Target, a DUF4367 domain-containing protein from Faecalibacterium: IEMQLTYQMDGEPLEQLPNGYSDHYVPDGFERDYERGYDNEISFLHAYVDANDKSIFYYVDCSVIQDYGQIETFDNEHTVYERIKVGTADATLGTNNSGGRTGYVLVWEKDGISHTIIGKISREELLRIAESIS

Starting design, a 70-residue minibinder: MKVYVKVWLNNGELHEFEFDVKSDTFDEEVAEAIAEAAEEELAERGIDADEIFFIKLRSPEGGVANFIYR

Structure prediction before any mutation:
């Protein structure tokens, strides 16, 4: 059965993302897919695909947490979970090896912003992307 | 309360849903029910739950719930 985590944000909720808040590192060979995703004052969703194989992808999804917390529910029959750090923030990394190509999901909260990175990229590249978000 | 749902599939597709929920609280039971409702919507579209990689629920009033699959 899964581990479930609830994060509780300290302080006042943000009204919007900081100006220019985004991911700033894109692994070689990936292109942004502007047909999927959006950017607005409270959230962004950026989709990336390998230039040669659209089944190799990742997304960066960030949003303001307007009132108050995060529930994480995980199905651990197919995914291995671990707690890691993104900078100083505690994060949950899920690793799924059942589908032919390893997939990762990384979730964390920092400063009232929920962060999710999900995709079929190496763990090293995933963490570099995560560390680039500001 | 309103809950926004994102479902990522293993093939890289993203499907989004919006549900109006009568509950005053966004807890684990409510989150699981909404995730199941999203799975049912996908099934009606011919998309098997085995194709799901990750589900993220967000409620401006209640927080975020994440479901990691397969």
């Amino acid at each position: 059965i899964e581990m479930q985590l609830t994060y509780q944000m300290d302080g006042e909720p943000l009204e919007q993302l900081p100006n220019g808040y985004s991911d700033h590192y894109v692994p070689d060979g990936f292109e942004r897919d502007y047909e999927r995703g959006y950017d607005n004052e409270i959230s962004f969703l950026h989709a990336y695909v390998d230039a040669n194989d659209k089944s190799i992808f990742y997304y960066v999804d960030c949003s303001v947490i307007q009132d108050y917390g995060q529930i994480e529910t995980f199905d651990n029959e197919h995914t291995v979970y671990e707690r890691i750090k993104v900078g100083t923030a505690d994060a949950t990394l899920g690793t799924n090896n059942s589908g032919g190509r390893t997939g990762y999901v990384l979730v964390w909260e920092k400063d009232g912003i929920s962060h999710t990175i999900i995709g079929k990229i190496s763990r090293e590249e995933l963490l570099r992307i995560a560390e680039s978000i500001s | 309360m309103k809950v926004y749902v994102k479902v990522w599939l293993n093939n890289g597709e993203l499907h989004e849903f919006e549900f109006d929920v009568k509950s005053d609280t966004f807890d684990e039971e409510v989150a699981e029910a909404i995730a199941e409702a999203a799975e049912e919507e996908l099934a009606e579209r011919g998309i098997d739950a085995d194709e799901i990689f990750f589900i993220k629920l967000r409620s401006p009033e209640g927080g975020v719930a994440n479901f990691i699959y397969r």

The site lay mostly on the target's beta strands. Binder strand 4 and the preceding loop paired with the backbone of target G69, I71 and T73. Binder W8, F53 and F54 covered a largely hydrophobic surface including target Y59, V105 and I118, while binder K6 and K56 formed salt bridges with target D61. All structures and binding changes here were computed, not measured.

K56->N/R58->E was predicted to be severely damaging relative to the starting design. Binder K56 had paired with target D61 and hydrogen-bonded to T116, whereas binder R58 only grazed the target. The variant could not be placed reliably. Losing positive charge near an aspartate was a plausible cause, though the edits were not separated.

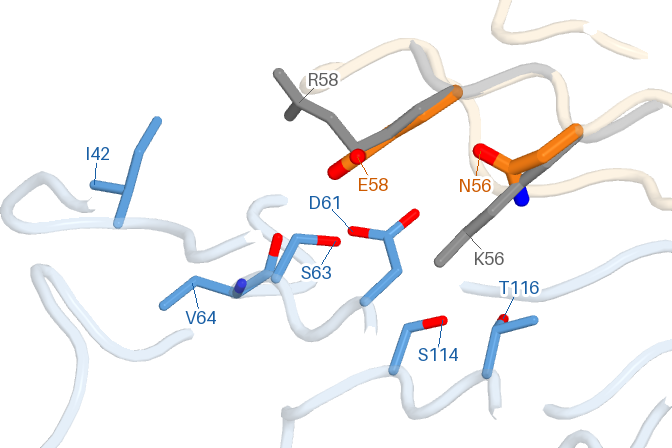
K56->N/R58->E overlaid on the earlier pose near target D61, S63, V64 and T116, with old side chains gray, new ones orange and target residues blue. Here and below, any dashes link polar atoms that lie close in one sampled model; the text counts only contacts that most of the models share.

With N10->Q/F54->K/F67->Y, predicted affinity fell sharply, and no dependable pose emerged. Binder F54, on strand 3, had rested against target V105 and I118. Burying a lysine there would probably be costly, but the other edits may have contributed.

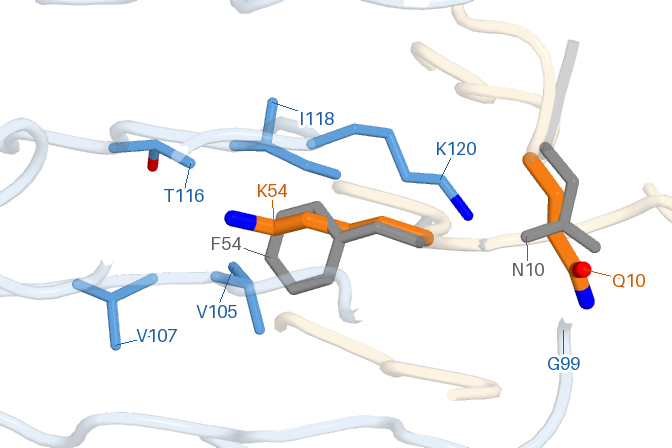
N10->Q/F54->K overlaid on the earlier pose near target V105, I118 and K120.

N66->W, on strand 4, was predicted to be tolerated, without a gain, and was not kept. The asparagine had made backbone hydrogen bonds with target I71 and T73, while the tryptophan only brushed target Q4. The contacts did not explain why this cost so little.

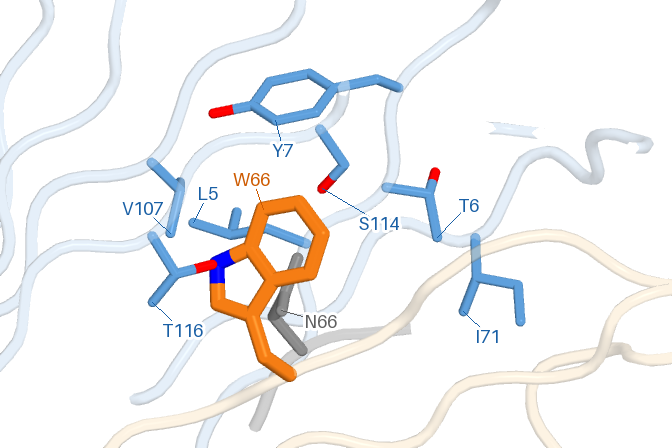
N66->W with target L5, Y7, I71 and V107.

The F54->I variant was predicted to bind far worse, with no credible pose. Isoleucine is also hydrophobic, so the patch at target V105 and I118 appeared to need something more, perhaps the reach or flat shape of the ring.

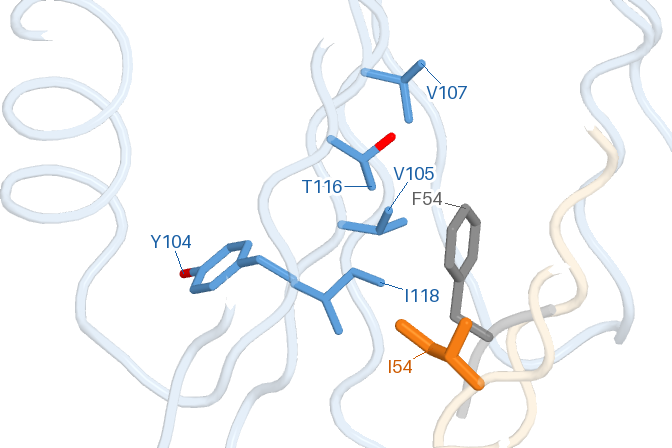
F54->I with target V105, V107, T116 and I118.

F53->R/F54->L/N66->Y was predicted to be harmful. Binder R53 kept target N96 and I118 but lost the ring's contacts with G103 and Y104. Binder L54 still met target V105 and I118, and binder Y66 exchanged backbone pairing with target T73 for hydrogen bonds to S114 and T116. Reduced aromatic cover on strand 3 may have outweighed those new bonds.

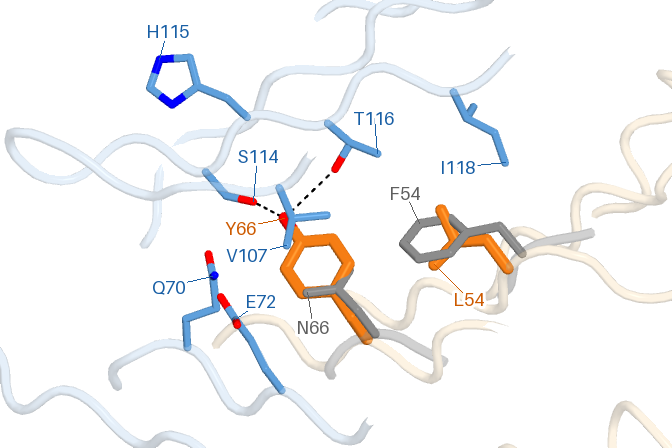
F54->L/N66->Y with target Q70, V107, S114, T116 and I118.

For L9->F/N10->V/R70->M, predicted affinity fell. At the binder's C-terminus, R70 had lain against target H78 and bonded through its backbone to S98; methionine settled instead on target N96, G103, Y104 and V105. Binder F9 and V10 made little or no contact, and no single edit could be blamed.

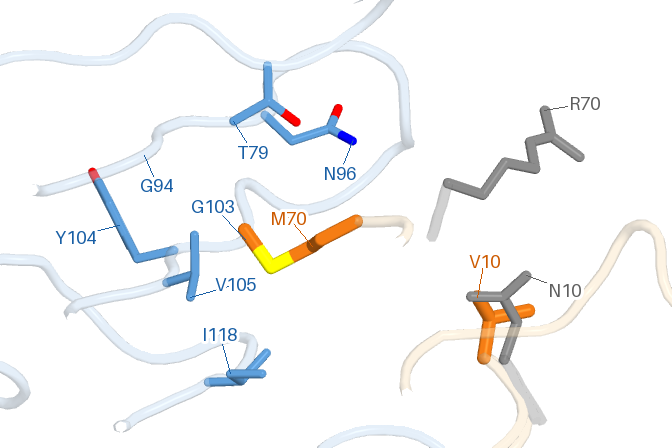
N10->V/R70->M near target N96, G103, Y104 and V105, with the old binder overlaid on the new pose.

W8->M, on strand 1, was predicted to be highly damaging and left the pose uncertain. The tryptophan had spanned target Y59, D61 and I118, a surface that a narrow, flexible methionine probably could not cover.

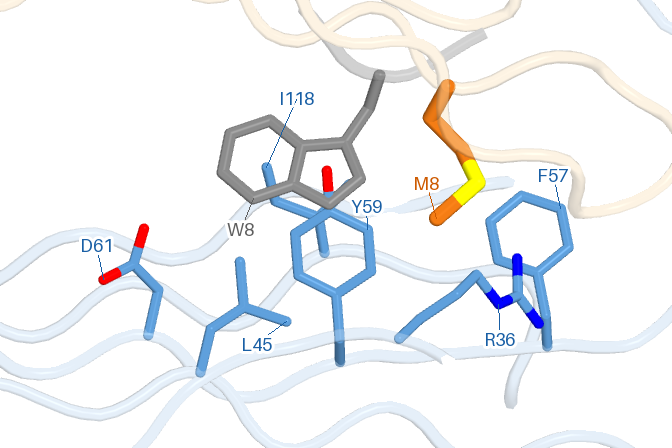
W8->M with target Y59, D61 and I118.

The E13->W variant was predicted to bind worse. On strand 2, glutamate had skirted target R36 and Y59, and tryptophan lay against R36. The added contact may not have repaid the loss of a negative charge near that arginine.

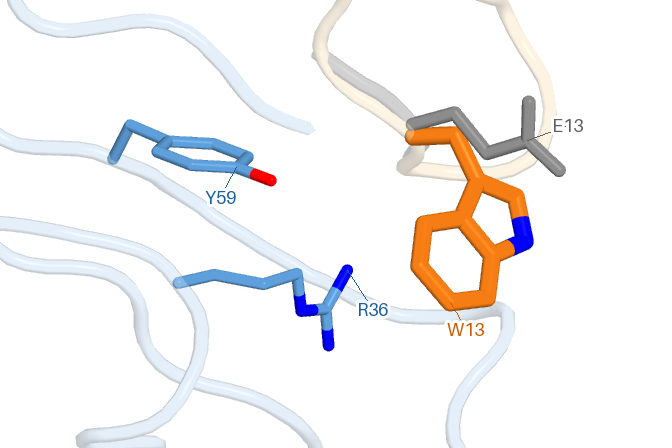
E13->W with target R36 and Y59.

With F67->Q, predicted affinity rose, and the variant replaced the starting design as the best design so far. This strand 4 position moved from target T73 to Q8 as the pose shifted. Binder F26 reached target I71, and binder F53 gained target F57 while losing Y104. Glutamine may have suited these polar neighbors, although the benefit could have come from the wider rearrangement.

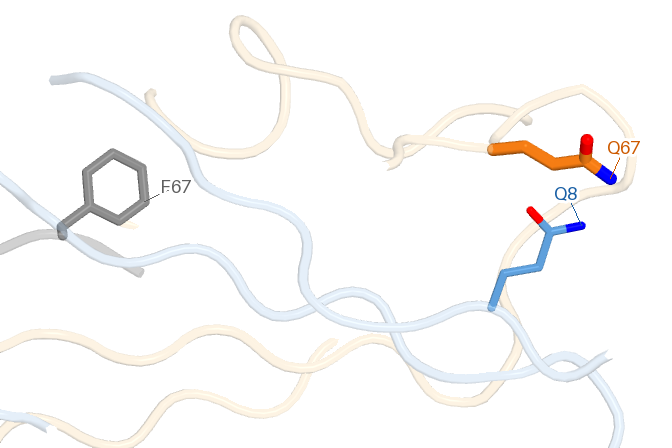
F67->Q near target Q8, with the old binder overlaid on the new pose.

A35->I/A65->R was predicted to be harmless but no better, and was not kept. Position 35, on the binder's helix, stayed out of the interface. At position 65, alanine had made no lasting contact, and arginine only skimmed target L5, T6, Y7 and Q70, consistent with the neutral result.

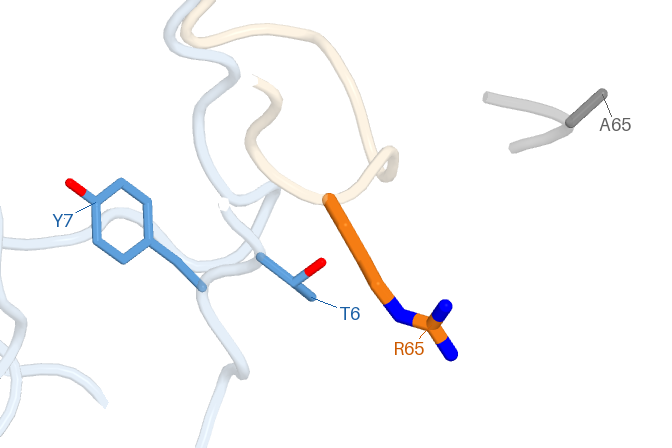
A65->R near target T6 and Y7, with the old binder overlaid on the new pose.

The loop edit N10->F was predicted to be harmful. Phenylalanine kept the backbone hydrogen bond to target K120 and reached S98 and R101, but gave up asparagine's side-chain bond to K120. The pose shifted, and binder F53 also left target K120. In this setting, the new packing apparently did not cover the losses.

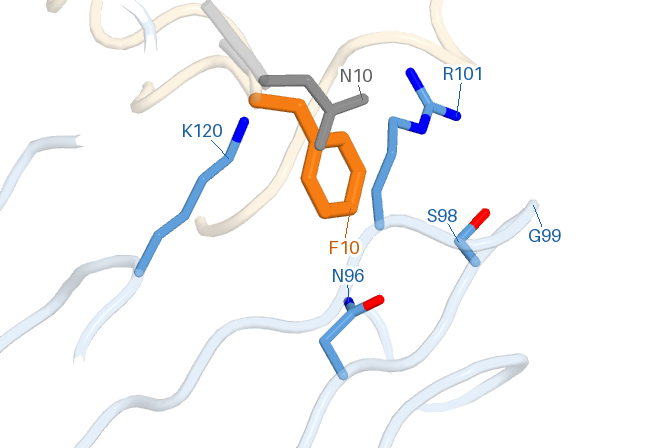
N10->F with target S98, R101 and K120.

L57->Q/N66->K/Y69->F was predicted to be advantageous and was carried forward. Binder Y69 had hardly met the target, but F69 nestled among target M3, L5, F74, Y81, T92 and V107 and paired with the backbone of E2 and M3. Binder K66 gained backbone bonds to target Q70 and E72, while binder Q57 retained its pairing with target T73. A ring without a hydroxyl plausibly suited the mostly nonpolar pocket, though no variant isolated that edit.

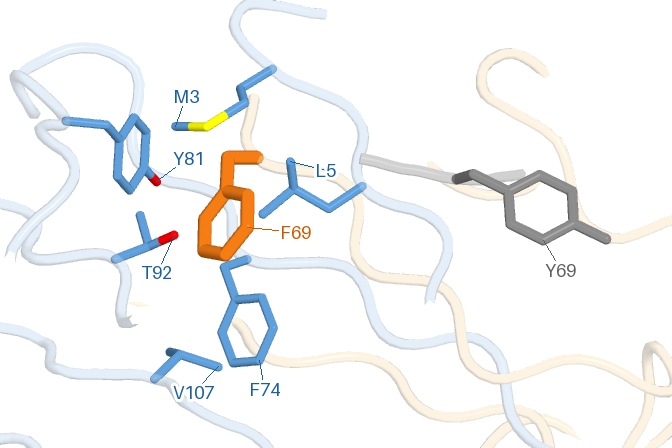
Y69->F near target M3, L5, F74 and Y81, with the old binder overlaid on the new pose.

With K66->M/R70->Q, predicted affinity fell steeply from the best design so far. Binder R70 had formed a salt bridge with target D75 and backbone bonds to F74 and Y81; glutamine merely lay against target E77. Binder M66 lost its pairing with target Q70 and turned toward T73 and V107. Together the edits removed two positive charges near acidic residues and probably loosened strand 4.

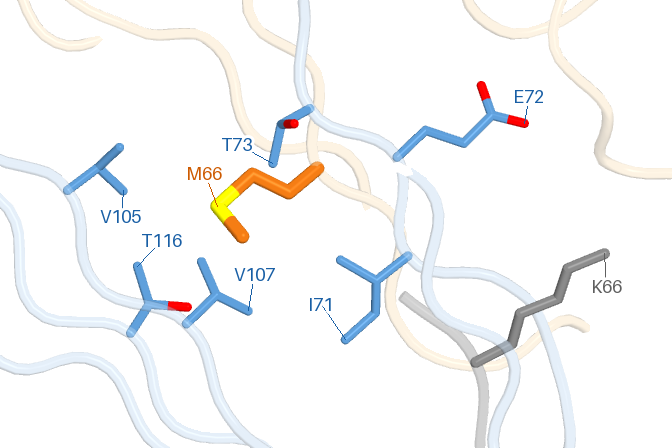
K66->M near target E72, T73 and V107, with the old binder overlaid on the new pose.

The G12->W/I52->N variant was predicted to bind much worse. The backbone of binder G12 had hydrogen-bonded to target R36 and Y59. Tryptophan instead sat by target F57, I118 and K120 in a shifted pose, and binder L14 lost target Y59. Its bulk may have displaced strand 2, although a polar residue at peripheral position 52 could also have unsettled the binder.

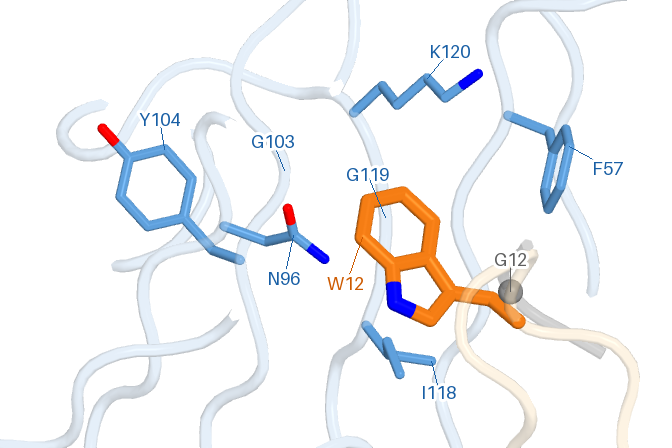
G12->W near target F57, I118 and K120, with the old binder overlaid on the new pose.

N10->F/A65->R was predicted to be helpful and became the best design so far. The pose shifted, and binder F10 traded asparagine's side-chain bond to target K120 for packing against D75, H78, N96 and S98. Binder A65 had paired with target Y7; arginine lay along Y7, I65 and G69 and formed a salt bridge with target E109. Neither edit had improved an earlier variant, so their value seemed to depend on each other or on the intervening edits.

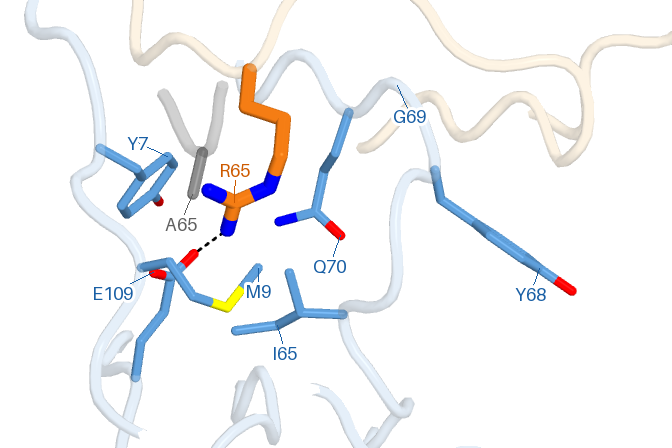
A65->R with target Y7, I65, G69 and E109.

D27->A left predicted affinity essentially unchanged and was not kept. Both side chains only brushed target I71, suggesting that this loop position contributed little.

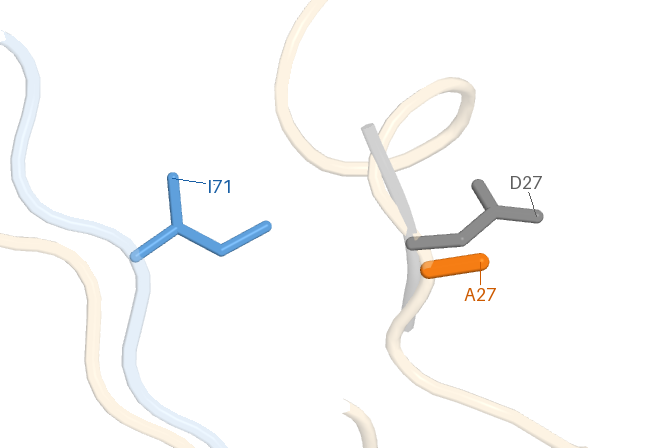
D27->A with target I71.

N11->D/R65->Y/Q67->R was predicted to be damaging. Binder Y65 hydrogen-bonded to target Q70 but lacked the salt bridge to E109. Binder R67 gained salt bridges with target E72 and E109, yet lost glutamine's backbone pairing with L5 and hydrogen bond to Y7. Binder position 11 stayed marginal. The new charge pairs apparently could not replace the earlier fit of strand 4.

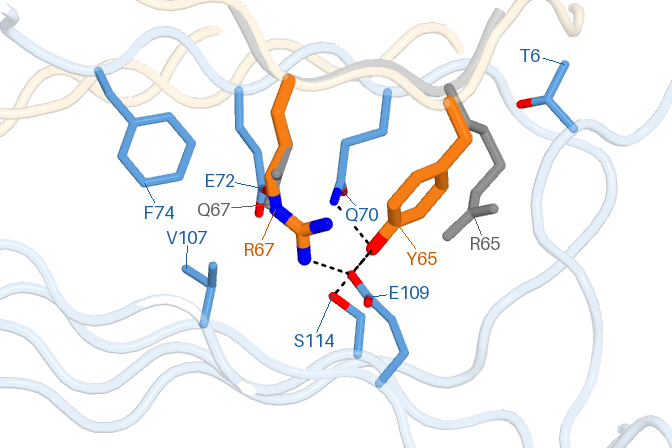
R65->Y/Q67->R with target Q70, E72, F74 and E109.

The F10->A/L14->F/K66->E variant was predicted to bind worse. Binder A10 kept only the backbone bond to target K120, while binder F14 added target L45 to its contact with Y59. Binder E66 preserved the pairing with target Q70 and E72. The missing ring at position 10, or a negative charge near target E72, could explain the decline.

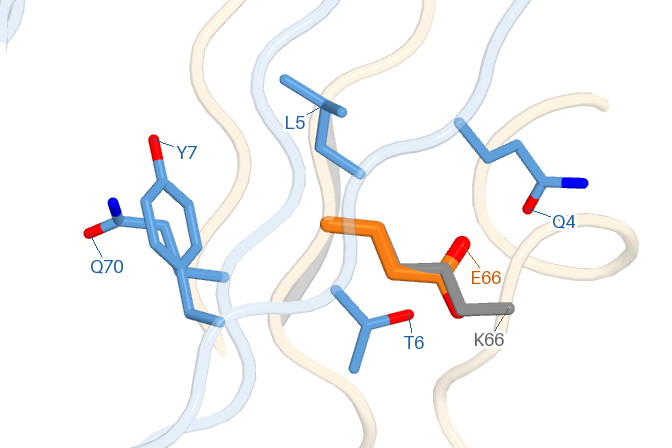
K66->E with target Q4, T6, Y7 and Q70.

The best design overall carried N10->F/L57->Q/A65->R/N66->K/F67->Q/Y69->F. It was predicted to bind far better than the starting design, with a confidently modelled interface.

Final design: MKVYVKVWLFNGELHEFEFDVKSDTFDEEVAEAIAEAAEEELAERGIDADEIFFIKQRSPEGGVRKQIFR

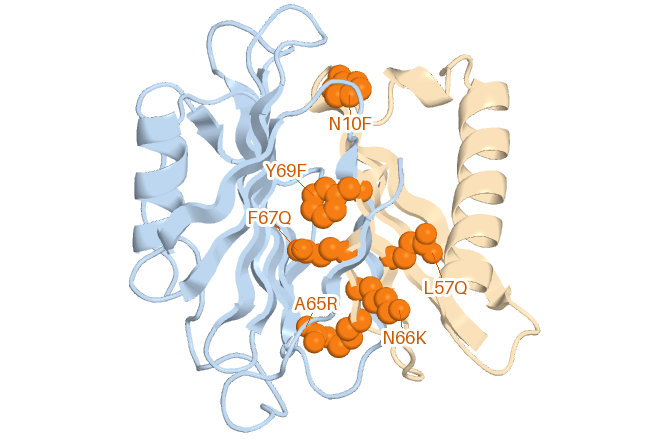
The final complex, with the target pale blue, the binder pale orange and side chains that differ from the start as orange spheres.

The predictions favored a binder that combined backbone pairing along target G69 to N76 with aromatic cover of the surface around target Y59, V105 and I118. Binder W8, F53 and F54 supplied that cover, while positive K6 and K56 met target D61. On binder strand 4, the preferred set was arginine at 65 for target E109, glutamine at 67 for hydrogen bonds to target Y7 and E72, and phenylalanine at 69 for the pocket at target M3, F74 and Y81, with basic residues at 66 and 70. Phenylalanine at binder position 10 was favored only alongside that remodelled strand.

The predictions disfavored smaller or nonaromatic replacements at binder positions 8 and 54, and tryptophan at 13. They also went against combinations that removed positive charge at 56, 58, 65, 66 or 70, or added bulk at 12, although the individual edits in those variants were not tested alone.